The site on this BrnT family toxin asks a binder to satisfy several kinds of chemistry at once: strand backbone that offers hydrogen bonds, aromatic and aliphatic side chains that favor burial, and charges of both signs. The binder is an antibody Fv. All structures and effects on binding described here come from computation, not experiment.

Target sequence: MLFEWDELKNLRNVQKHGISFEDAARIFEQPALTYFDRGGPYGEDRYIAIGFVGGTLATVVFVQRGEQLTRIISARKATRQEERQYERGY

Starting Fv: VH: EVQLVESGGSVVQPGRALRLSCAASGITIKRNHMYWVRQAPGKGLEWLGYIQPVLNRKYYADSVKGRFTISRDNSKNTLYLQMNSLRIEDTAVYYCAKIMQLFDEDEDEREVWGQGTTVTVSS VL: QSVLTQPRSVSGSPGQSVTISCTGTSSDVRSGKYVSWYQQHPGKAPKFMIYDVSERPSGVPDRFSGSKSGNTASLIISGLQAEDEADYYCSSVAAGFIPVFGGGTQLTVL

Folding the sequences together gives this model.
């Protein structure tokens, strides 16, 4: 699995949420739950991953480009509702 | 209207293979959490496996791991269960189901079960 | 043996209440924290009755309720009716997002 992102967005995400996209990419190294978020232009759907980044339960918004390339859009601490979804397992 | 329809159940001999299909309408299989569940005659429910949206992450019960494979064909909006090395204890009604997502006020319309397809393994 | 333990059967008379228990028996199970309940009539697919321990999906009568105490979840059915005669399954998620069902409870309405 390969990752890409906009580096300016990465810097802003660290400033706003304390999570770099380098660290966010590691959410896929452990069990994580993915959900459809919204449709995008040209059929490029957005998805959410909920899982641990280090010791923090995080929500990572991403787009899948082909089978092997994942574009990270944003990363933040999971909301209470997202914690409940993760704990339910669906 | 969201609907799941299983097909492909039949009577087969032990050691044979069978592929079940779950055709979806009103939802997009790729975007949803999808389950296979079975129920042997007179027995309880047993989940078999689960596929997550987009990334093809798959999880299997120990009873079928290595013998059964979940897949999907997004162009046909269809979920599959490939069953290899079938055993008599695999005799059951097989259901596909969409997992409910609970972050939305329309929660009860998001969980859907098919009517089931029957697999009988006998010699 | 199931990691979620339910009584094999319960019974009640029309108009009475019954309780069906569901107890986690493994440290790998999130012992009743987020428990769902399913109803299944013979020959039919399961029907979702309770989620998040106590929440009812739209269309489920309020005589169906859920609760939790410690690692035991309970489905409470009040004002029993003949159509409530069915099998009832609790469900939760084990480690690694693997769902589990309880063994099921046969409810007989006498």
């Amino acid at each position: 699995m390969l990752f890409e992102w906009d580096e300016l967005k990465n810097l802003r995400n660290v400033q706003k949420h304390g999570i770099s996209f380098e660290d966010a990419a590691r959410i896929f190294e452990q069990p994580a739950l993915t959900y459809f978020d919204r449709g995008g232009p040209y059929g490029e759907d957005r998805y959410i991953a909920i899982g641990f980044v280090g010791g923090t339960l995080a929500t990572v918004v991403f787009v899948q480009r082909g089978e092997q390339l994942t574009r990270i859009i944003s990363a933040r601490k999971a909301t209470r509702q997202e914690e409940r979804q993760y704990e339910r397992g669906y | 209207e969201v609907q799941l329809v299983e097909s492909g159940g039949s009577v087969v001999q032990p050691g044979r293979a069978l592929r079940l299909s779950c055709a979806a309408s009103g939802i997009t299989i790729k975007r949803n959490h999808m389950y296979w569940v079975r129920q042997a005659p007179g027995k309880g429910l047993e989940w078999l496996g689960y596929i997550q949206p987009v990334l093809n992450r798959k999880y299997y019960a120990d009873s079928v791991k290595g013998r059964f494979t979940i897949s999907r064909d997004n162009s046909k909006n269809t979920l599959y269960l490939q069953m290899n090395s079938l055993r008599i204890e695999d005799t059951a009604v097989y259901y596909c189901a969409k997992i409910m997502q609970l972050f939305d006020e329309d929660e009860d319309e998001r969980e859907v079960w098919g009517q089931g397809t029957t697999v009988t393994v006998s010699s | 043996q199931s990691v979620l333990t339910q009584p094999r059967s319960v019974s009640g008379s029309p108009g009475q209440s019954v309780t069906i228990s569901c107890t986690g028996t493994s440290s790998d199970v999130r012992s009743g924290k987020y428990v769902s309940w399913y109803q299944q009539h013979p020959g039919k697919a399961p029907k979702f009755m309770i989620y998040d321990v106590s929440e009812r999906p739209s269309g489920v009568p309020d005589r169906f309720s859920g609760s939790k105490s410690g690692n035991t979840a309970s489905l409470i059915i009040s004002g029993l009716q003949a159509e409530d005669e069915a099998d009832y399954y609790c469900s939760s998620v084990a480690a690694g997002f693997i769902p589990v069902f309880g063994g099921g409870t046969q409810l007989t309405v006498l």

Numbering runs sequentially along each chain rather than by an antibody scheme. Binder residues are marked heavy or light, and unmarked residues belong to the toxin. Each variant is compared with the parent sequence, the best design up to that point.

Heavy arginine 31 to glutamate is predicted to bind far worse. The CDR-H1 arginine lies against Phe36 and forms a salt bridge with Asp45, whereas the variant has no reliable binding pose. Reversing the charge probably turns an attraction into a repulsion.

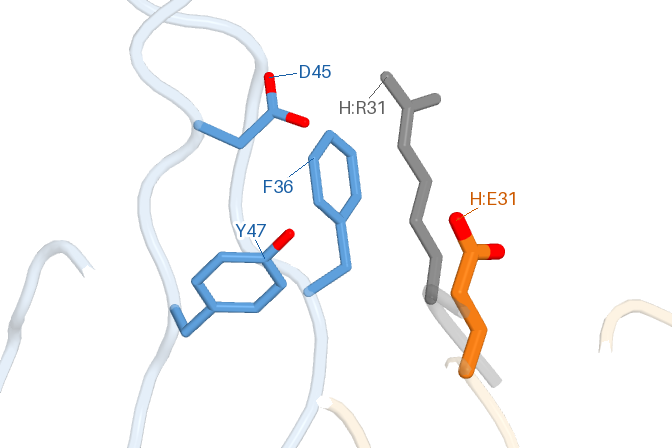
Heavy arginine 31 to glutamate near Phe36, Asp45 and Tyr47, with the old side chain gray, the new one orange and target residues blue. Each close-up shows one of several predicted models, with close polar atoms joined by dashes; some don't hold up in repeat predictions, and the text doesn't count them.

Light lysine 33 to tyrosine is strongly disfavored by the calculation. This CDR-L1 lysine pairs with Glu87, a salt bridge that neutral tyrosine cannot make. That loss may be why the complex is no longer modelled with confidence.

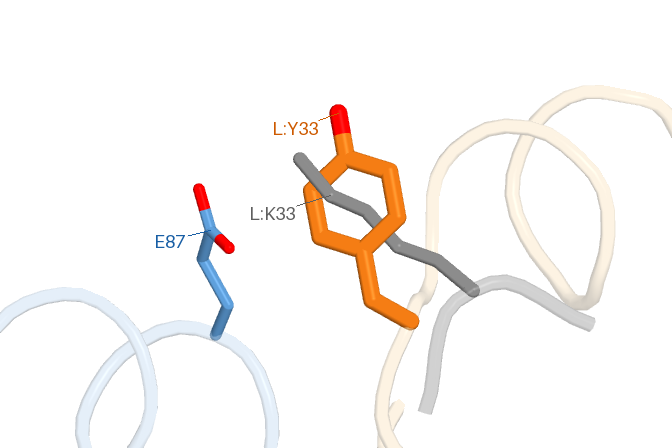
Light lysine 33 to tyrosine beside Glu87, overlaid on the parent pose.

With heavy valine 54 to lysine, predicted affinity is much lower. The CDR-H2 valine sits against Tyr47, Phe62 and Gln64. No dependable pose emerges for lysine, which is plausibly too long and too charged for this largely aromatic patch.

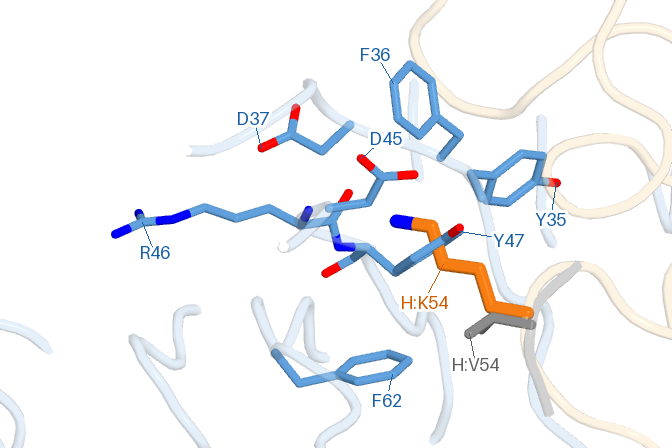
Heavy valine 54 to lysine near Asp45, Tyr47 and Phe62, overlaid on the parent pose.

Combining heavy glutamine 52 to lysine, light aspartate 52 to leucine and light phenylalanine 97 to tryptophan is predicted to impair binding severely. In the parent, the glutamine hydrogen-bonds to Ala32 and Thr34, the aspartate pairs with Arg88, and the phenylalanine covers Pro31, Ala32, Leu33, Tyr86 and Gly89. The variant's pose is uncertain, and no single mutation can be blamed.

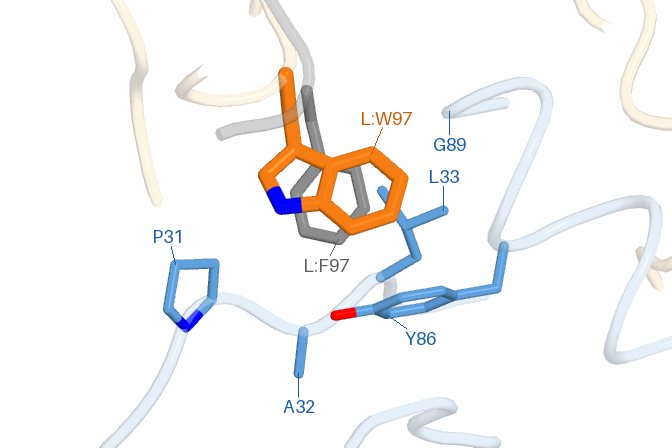
Light phenylalanine 97 to tryptophan near Pro31, Leu33 and Tyr86, overlaid on the parent pose.

A variant carrying heavy arginine 31 to leucine, heavy tyrosine 50 to leucine and heavy methionine 100 to isoleucine is predicted to bind far worse. It yields no trustworthy pose. The tyrosine and methionine only graze the toxin, making the lost Asp45 salt bridge a likely cause, though not an isolated one.

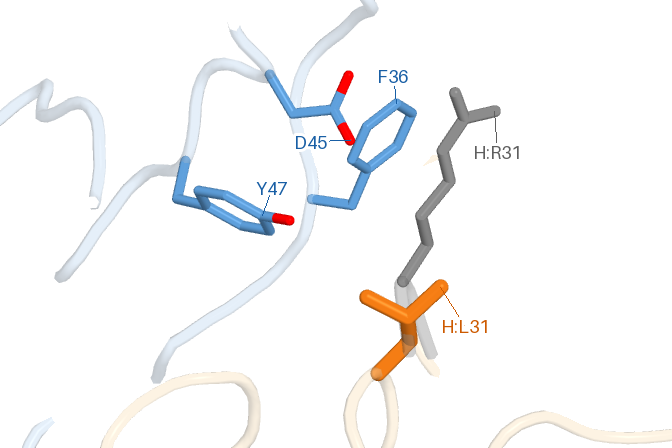
Heavy arginine 31 to leucine near Phe36, Asp45 and Tyr47.

Heavy arginine 31 to tryptophan, on its own, greatly lowers predicted affinity. An indole could in principle stack on Phe36, but it cannot pair with Asp45, and the binding pose is again unresolved. Bulk seems a poor substitute for positive charge here.

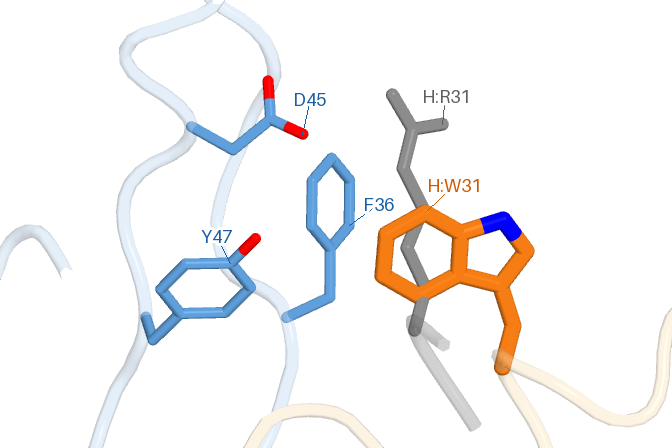
Heavy arginine 31 to tryptophan near Phe36, Asp45 and Tyr47.

The calculation strongly disfavors heavy glutamine 101 to leucine together with light arginine 30 to tyrosine and light valine 93 to glutamate. Originally the glutamine touches Tyr35, the arginine hydrogen-bonds to the backbone of Tyr86 and Glu87, and the valine lies against Arg88, Gly89 and Tyr90. Losing those bonds or burying an acid could be costly, but without a credible pose the cause stays open.

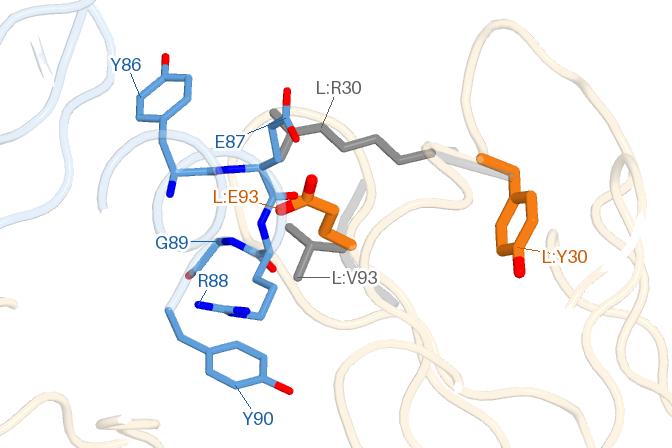
Light arginine 30 to tyrosine and light valine 93 to glutamate along Tyr86 to Tyr90, overlaid on the parent pose.

Heavy tyrosine 50 to leucine, heavy proline 53 to threonine and heavy glutamine 101 to leucine are jointly predicted to bind worse. Heavy Leu50 gives up faint contact with Leu33 and Gly89, while heavy Leu101 still meets Tyr35. The proline's backbone hydrogen bond to Thr34 gives way to one from the threonine side chain. The individual contributions cannot be separated here.

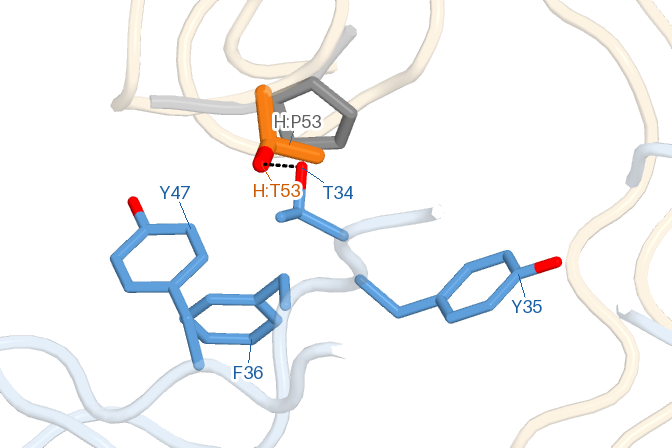
Heavy proline 53 to threonine, from the triple variant, near Thr34, Tyr35 and Tyr47.

Heavy proline 53 to threonine alone is also predicted to impair binding. The threonine keeps the backbone bond to Thr34 and the packing against Thr34 and Tyr47, and adds Tyr35, so local contacts do not explain the decline. Elsewhere, light Lys33 loses its salt bridge with Glu87. The rigid proline may help set the shape of CDR-H2.

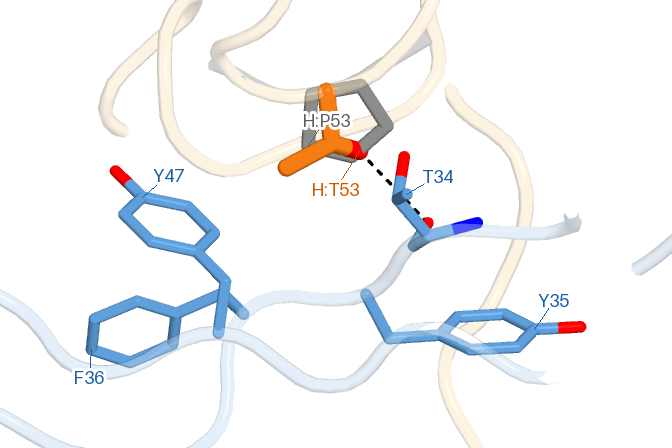
Heavy proline 53 to threonine as a single mutation near Thr34, Tyr35 and Tyr47.

Heavy valine 54 to alanine is predicted to bind better. Alanine retains contact with Tyr47 and Phe62 but no longer presses on Gln64. A methyl group may let the loop settle more comfortably than a branched side chain does. This variant becomes the parent sequence.

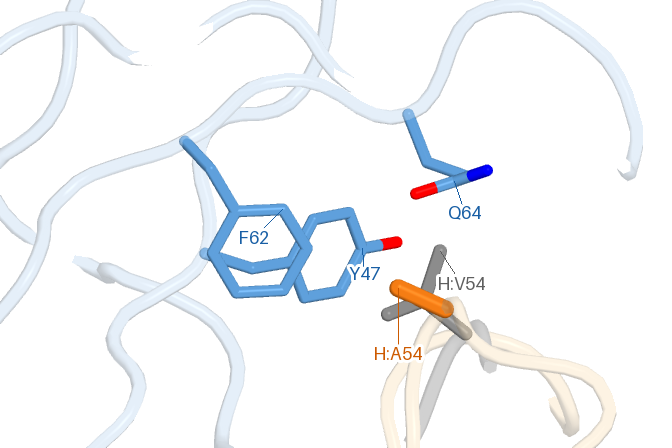
Heavy valine 54 to alanine near Tyr47, Phe62 and Gln64.

Predicted affinity is lower for heavy alanine 54 to threonine. Threonine touches Tyr47 but loses Phe62. Gains elsewhere, including a salt bridge from heavy Lys30 to Asp45, evidently do not compensate. Taken with valine and lysine, this suggests a position suited to a small, nonpolar side chain.

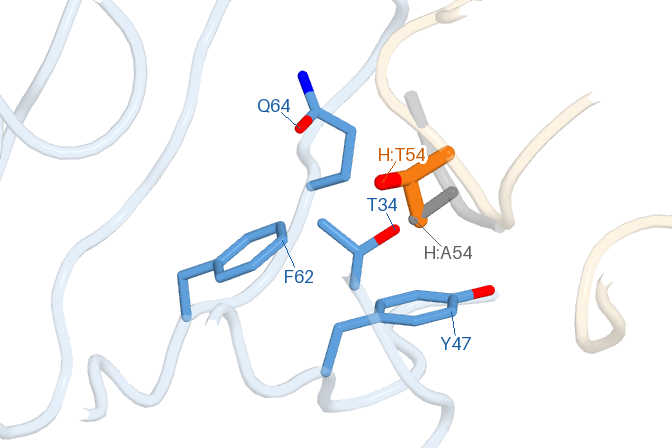
Heavy alanine 54 to threonine near Thr34, Tyr47, Phe62 and Gln64.

In CDR-H3, heavy isoleucine 99 to glutamate, heavy aspartate 104 to tyrosine and heavy glutamate 109 to serine together are predicted to improve binding. Where the aspartate had no stable contact, heavy Tyr104 lies against Arg38 and hydrogen-bonds to its backbone. Heavy Ser109 gives up a salt bridge to that arginine, and heavy Glu99 meets Tyr90 more loosely than isoleucine did. The tyrosine may outweigh these and other losses, but it is not tested alone. All three mutations are carried forward.

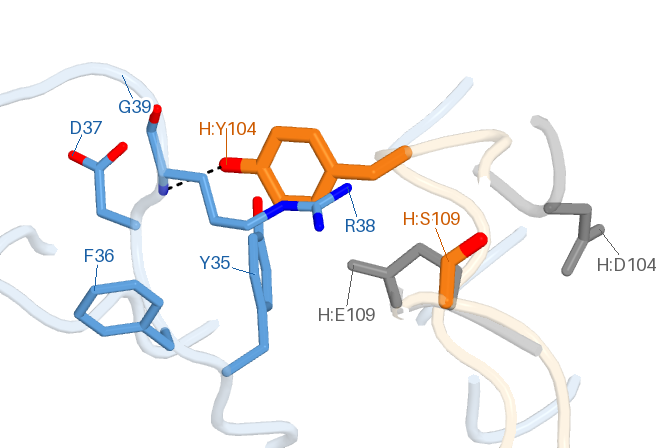
Heavy aspartate 104 to tyrosine and heavy glutamate 109 to serine around Phe36 and Arg38, with the old binder overlaid on the new pose.

Heavy threonine 28 to isoleucine, light glycine 96 to arginine and light proline 99 to arginine are favored as a set by the calculation. None of the old residues holds the toxin steadily, nor does heavy Ile28. In CDR-L3, light Arg96 now packs against Tyr86 and light Arg99 against Tyr90, each hydrogen-bonding to its partner's backbone. These long donors probably account for the gain, even though light Arg99 approaches the like-charged Arg88. All three enter the parent sequence.

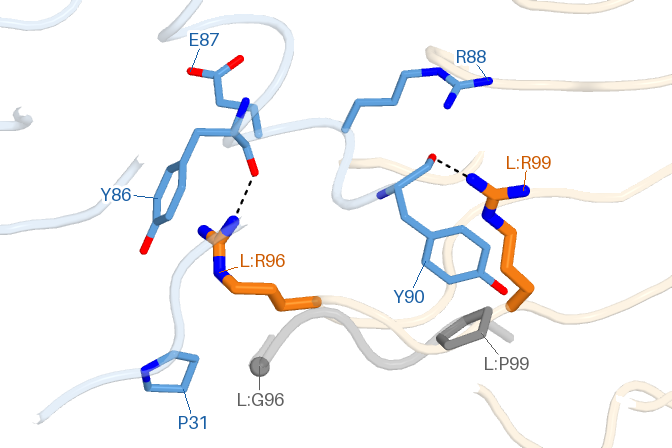
Light glycine 96 to arginine and light proline 99 to arginine near Tyr86, Arg88 and Tyr90.

Light tyrosine 34 to phenylalanine leaves predicted binding essentially unchanged. The CDR-L1 ring stays against Arg88 and also reaches Arg84 and Glu87, so the hydroxyl appears dispensable in this background. The parent keeps its tyrosine.

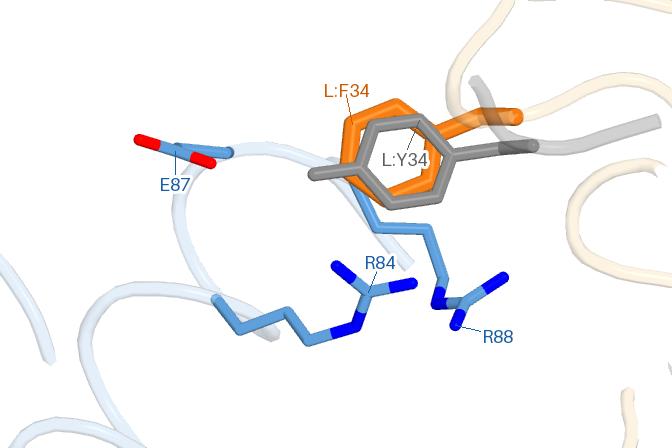
Light tyrosine 34 to phenylalanine near Arg84, Glu87 and Arg88.

The variant with heavy arginine 31 to aspartate, heavy leucine 55 to serine and heavy arginine 57 to valine is predicted to bind worse. Serine gives up packing against Phe28, Thr34 and Phe62, and valine cannot replace the hydrogen bonds to the backbone of Phe28 and Gln30. Heavy Asp31 keeps Phe36 and bonds to Tyr47, while heavy Lys30 takes over the Asp45 salt bridge. That handover may help explain why a pose survives here without heavy Arg31.

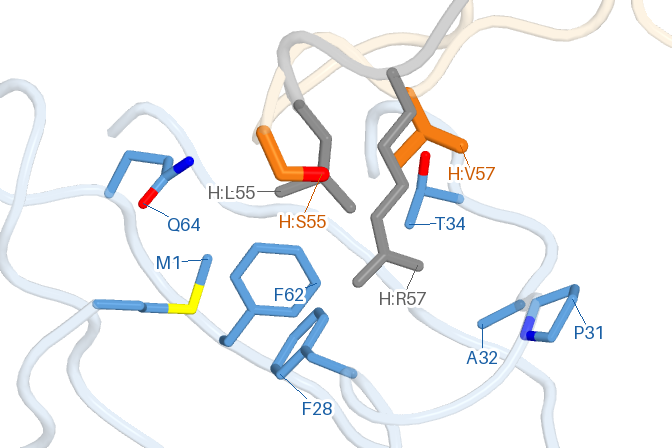
Heavy leucine 55 to serine and heavy arginine 57 to valine near Phe28, Thr34 and Phe62.

Light phenylalanine 97 to aspartate is disfavored by the calculation. The ring spans Pro31, Ala32, Leu33, Gly89 and Tyr90, whereas aspartate only brushes Pro31 and Tyr90. A short, charged side chain presumably leaves this nonpolar surface poorly covered.

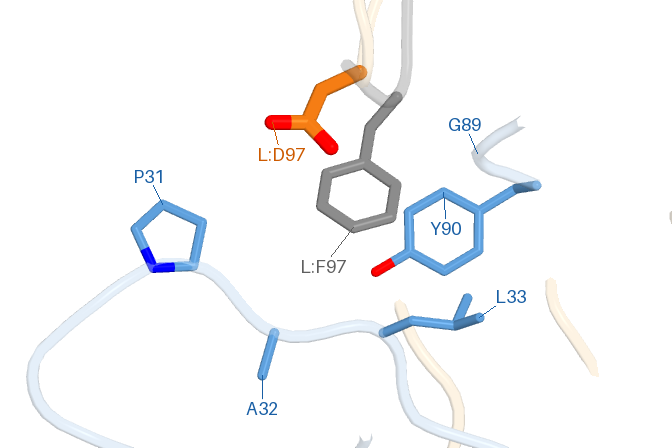
Light phenylalanine 97 to aspartate near Pro31, Leu33 and Tyr90.

Predicted affinity falls when heavy tyrosine 35 to asparagine is combined with heavy tyrosine 104 to phenylalanine and light tyrosine 34 to leucine. Heavy Phe104 still rests on Arg38 but lacks the hydroxyl that bonded to the backbone of Phe36 and Arg38. Light Leu34 keeps Arg88, although heavy Leu102 loses it, and heavy position 35 has no steady contact in either form. The missing hydrogen bonds are one plausible cause.

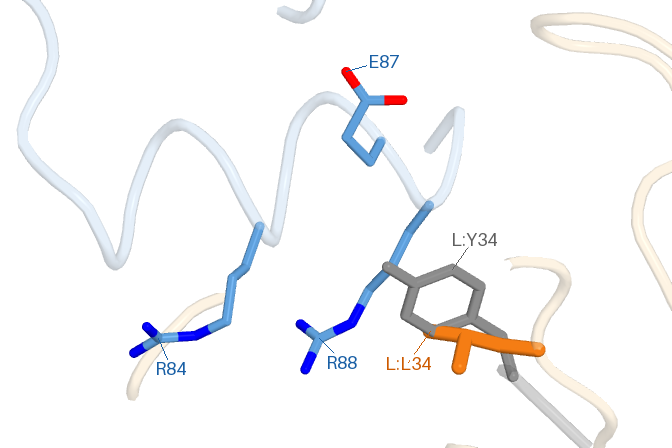
Light tyrosine 34 to leucine near Arg84, Glu87 and Arg88.

Heavy aspartate 106 to glutamate with light tyrosine 34 to methionine and light phenylalanine 97 to tyrosine is predicted to impair binding. The glutamate preserves the Arg38 salt bridge, and methionine still meets Arg88. Light Tyr97 gains a hydrogen bond to the Ala32 backbone but loses Gly89 and Tyr90, and heavy His33 also leaves Tyr90. Looser packing at the toxin's C-terminus may be responsible, though no mutation is isolated.

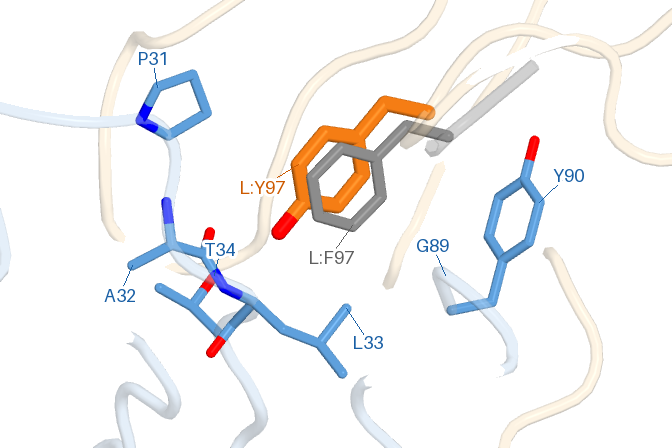
Light phenylalanine 97 to tyrosine near Pro31, Ala32, Leu33 and Tyr90.

The best design overall is predicted to bind far better than the starting Fv, with a confidently modelled interface. It carries heavy Ile28, Ala54, Glu99, Tyr104 and Ser109, plus light Arg96 and Arg99.

Final Fv: VH: EVQLVESGGSVVQPGRALRLSCAASGIIIKRNHMYWVRQAPGKGLEWLGYIQPALNRKYYADSVKGRFTISRDNSKNTLYLQMNSLRIEDTAVYYCAKEMQLFYEDEDSREVWGQGTTVTVSS VL: QSVLTQPRSVSGSPGQSVTISCTGTSSDVRSGKYVSWYQQHPGKAPKFMIYDVSERPSGVPDRFSGSKSGNTASLIISGLQAEDEADYYCSSVAARFIRVFGGGTQLTVL

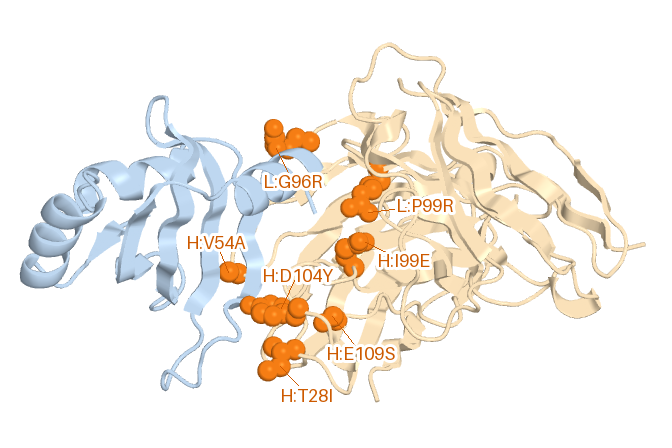
The final complex, with the target pale blue, the binder pale orange and side chains that differ from the start as orange spheres.

Across the toxin's strands and nearby loops, the predictions favor arginine at heavy 31 for Phe36 and Asp45, proline at heavy 53, and small, nonpolar alanine at heavy 54 against Tyr47 and Phe62. Heavy His33, Gln52 and Arg57 supply hydrogen bonds to the toxin's backbone, and heavy Leu55 covers Phe28. Arg38 is met by heavy Asp106 and Tyr104, whose hydroxyl also reaches the backbone.

At the C-terminal end, the predictions favor phenylalanine at light 97, bridging Leu33 and Tyr90, and arginines at light 96 and 99 for the backbone of Tyr86 and Tyr90. Arg88 is met by an acid at light 52 and a ring at light 34, where tyrosine and phenylalanine serve about equally. Preferences drawn only from combined mutations remain tentative.

The calculations argue against removing the positive charge at heavy 31, placing larger or polar side chains at heavy 54, and putting an acid at light 97. They also disfavor tyrosine in place of light Lys33, although its salt bridge with Glu87 is not part of the final interface.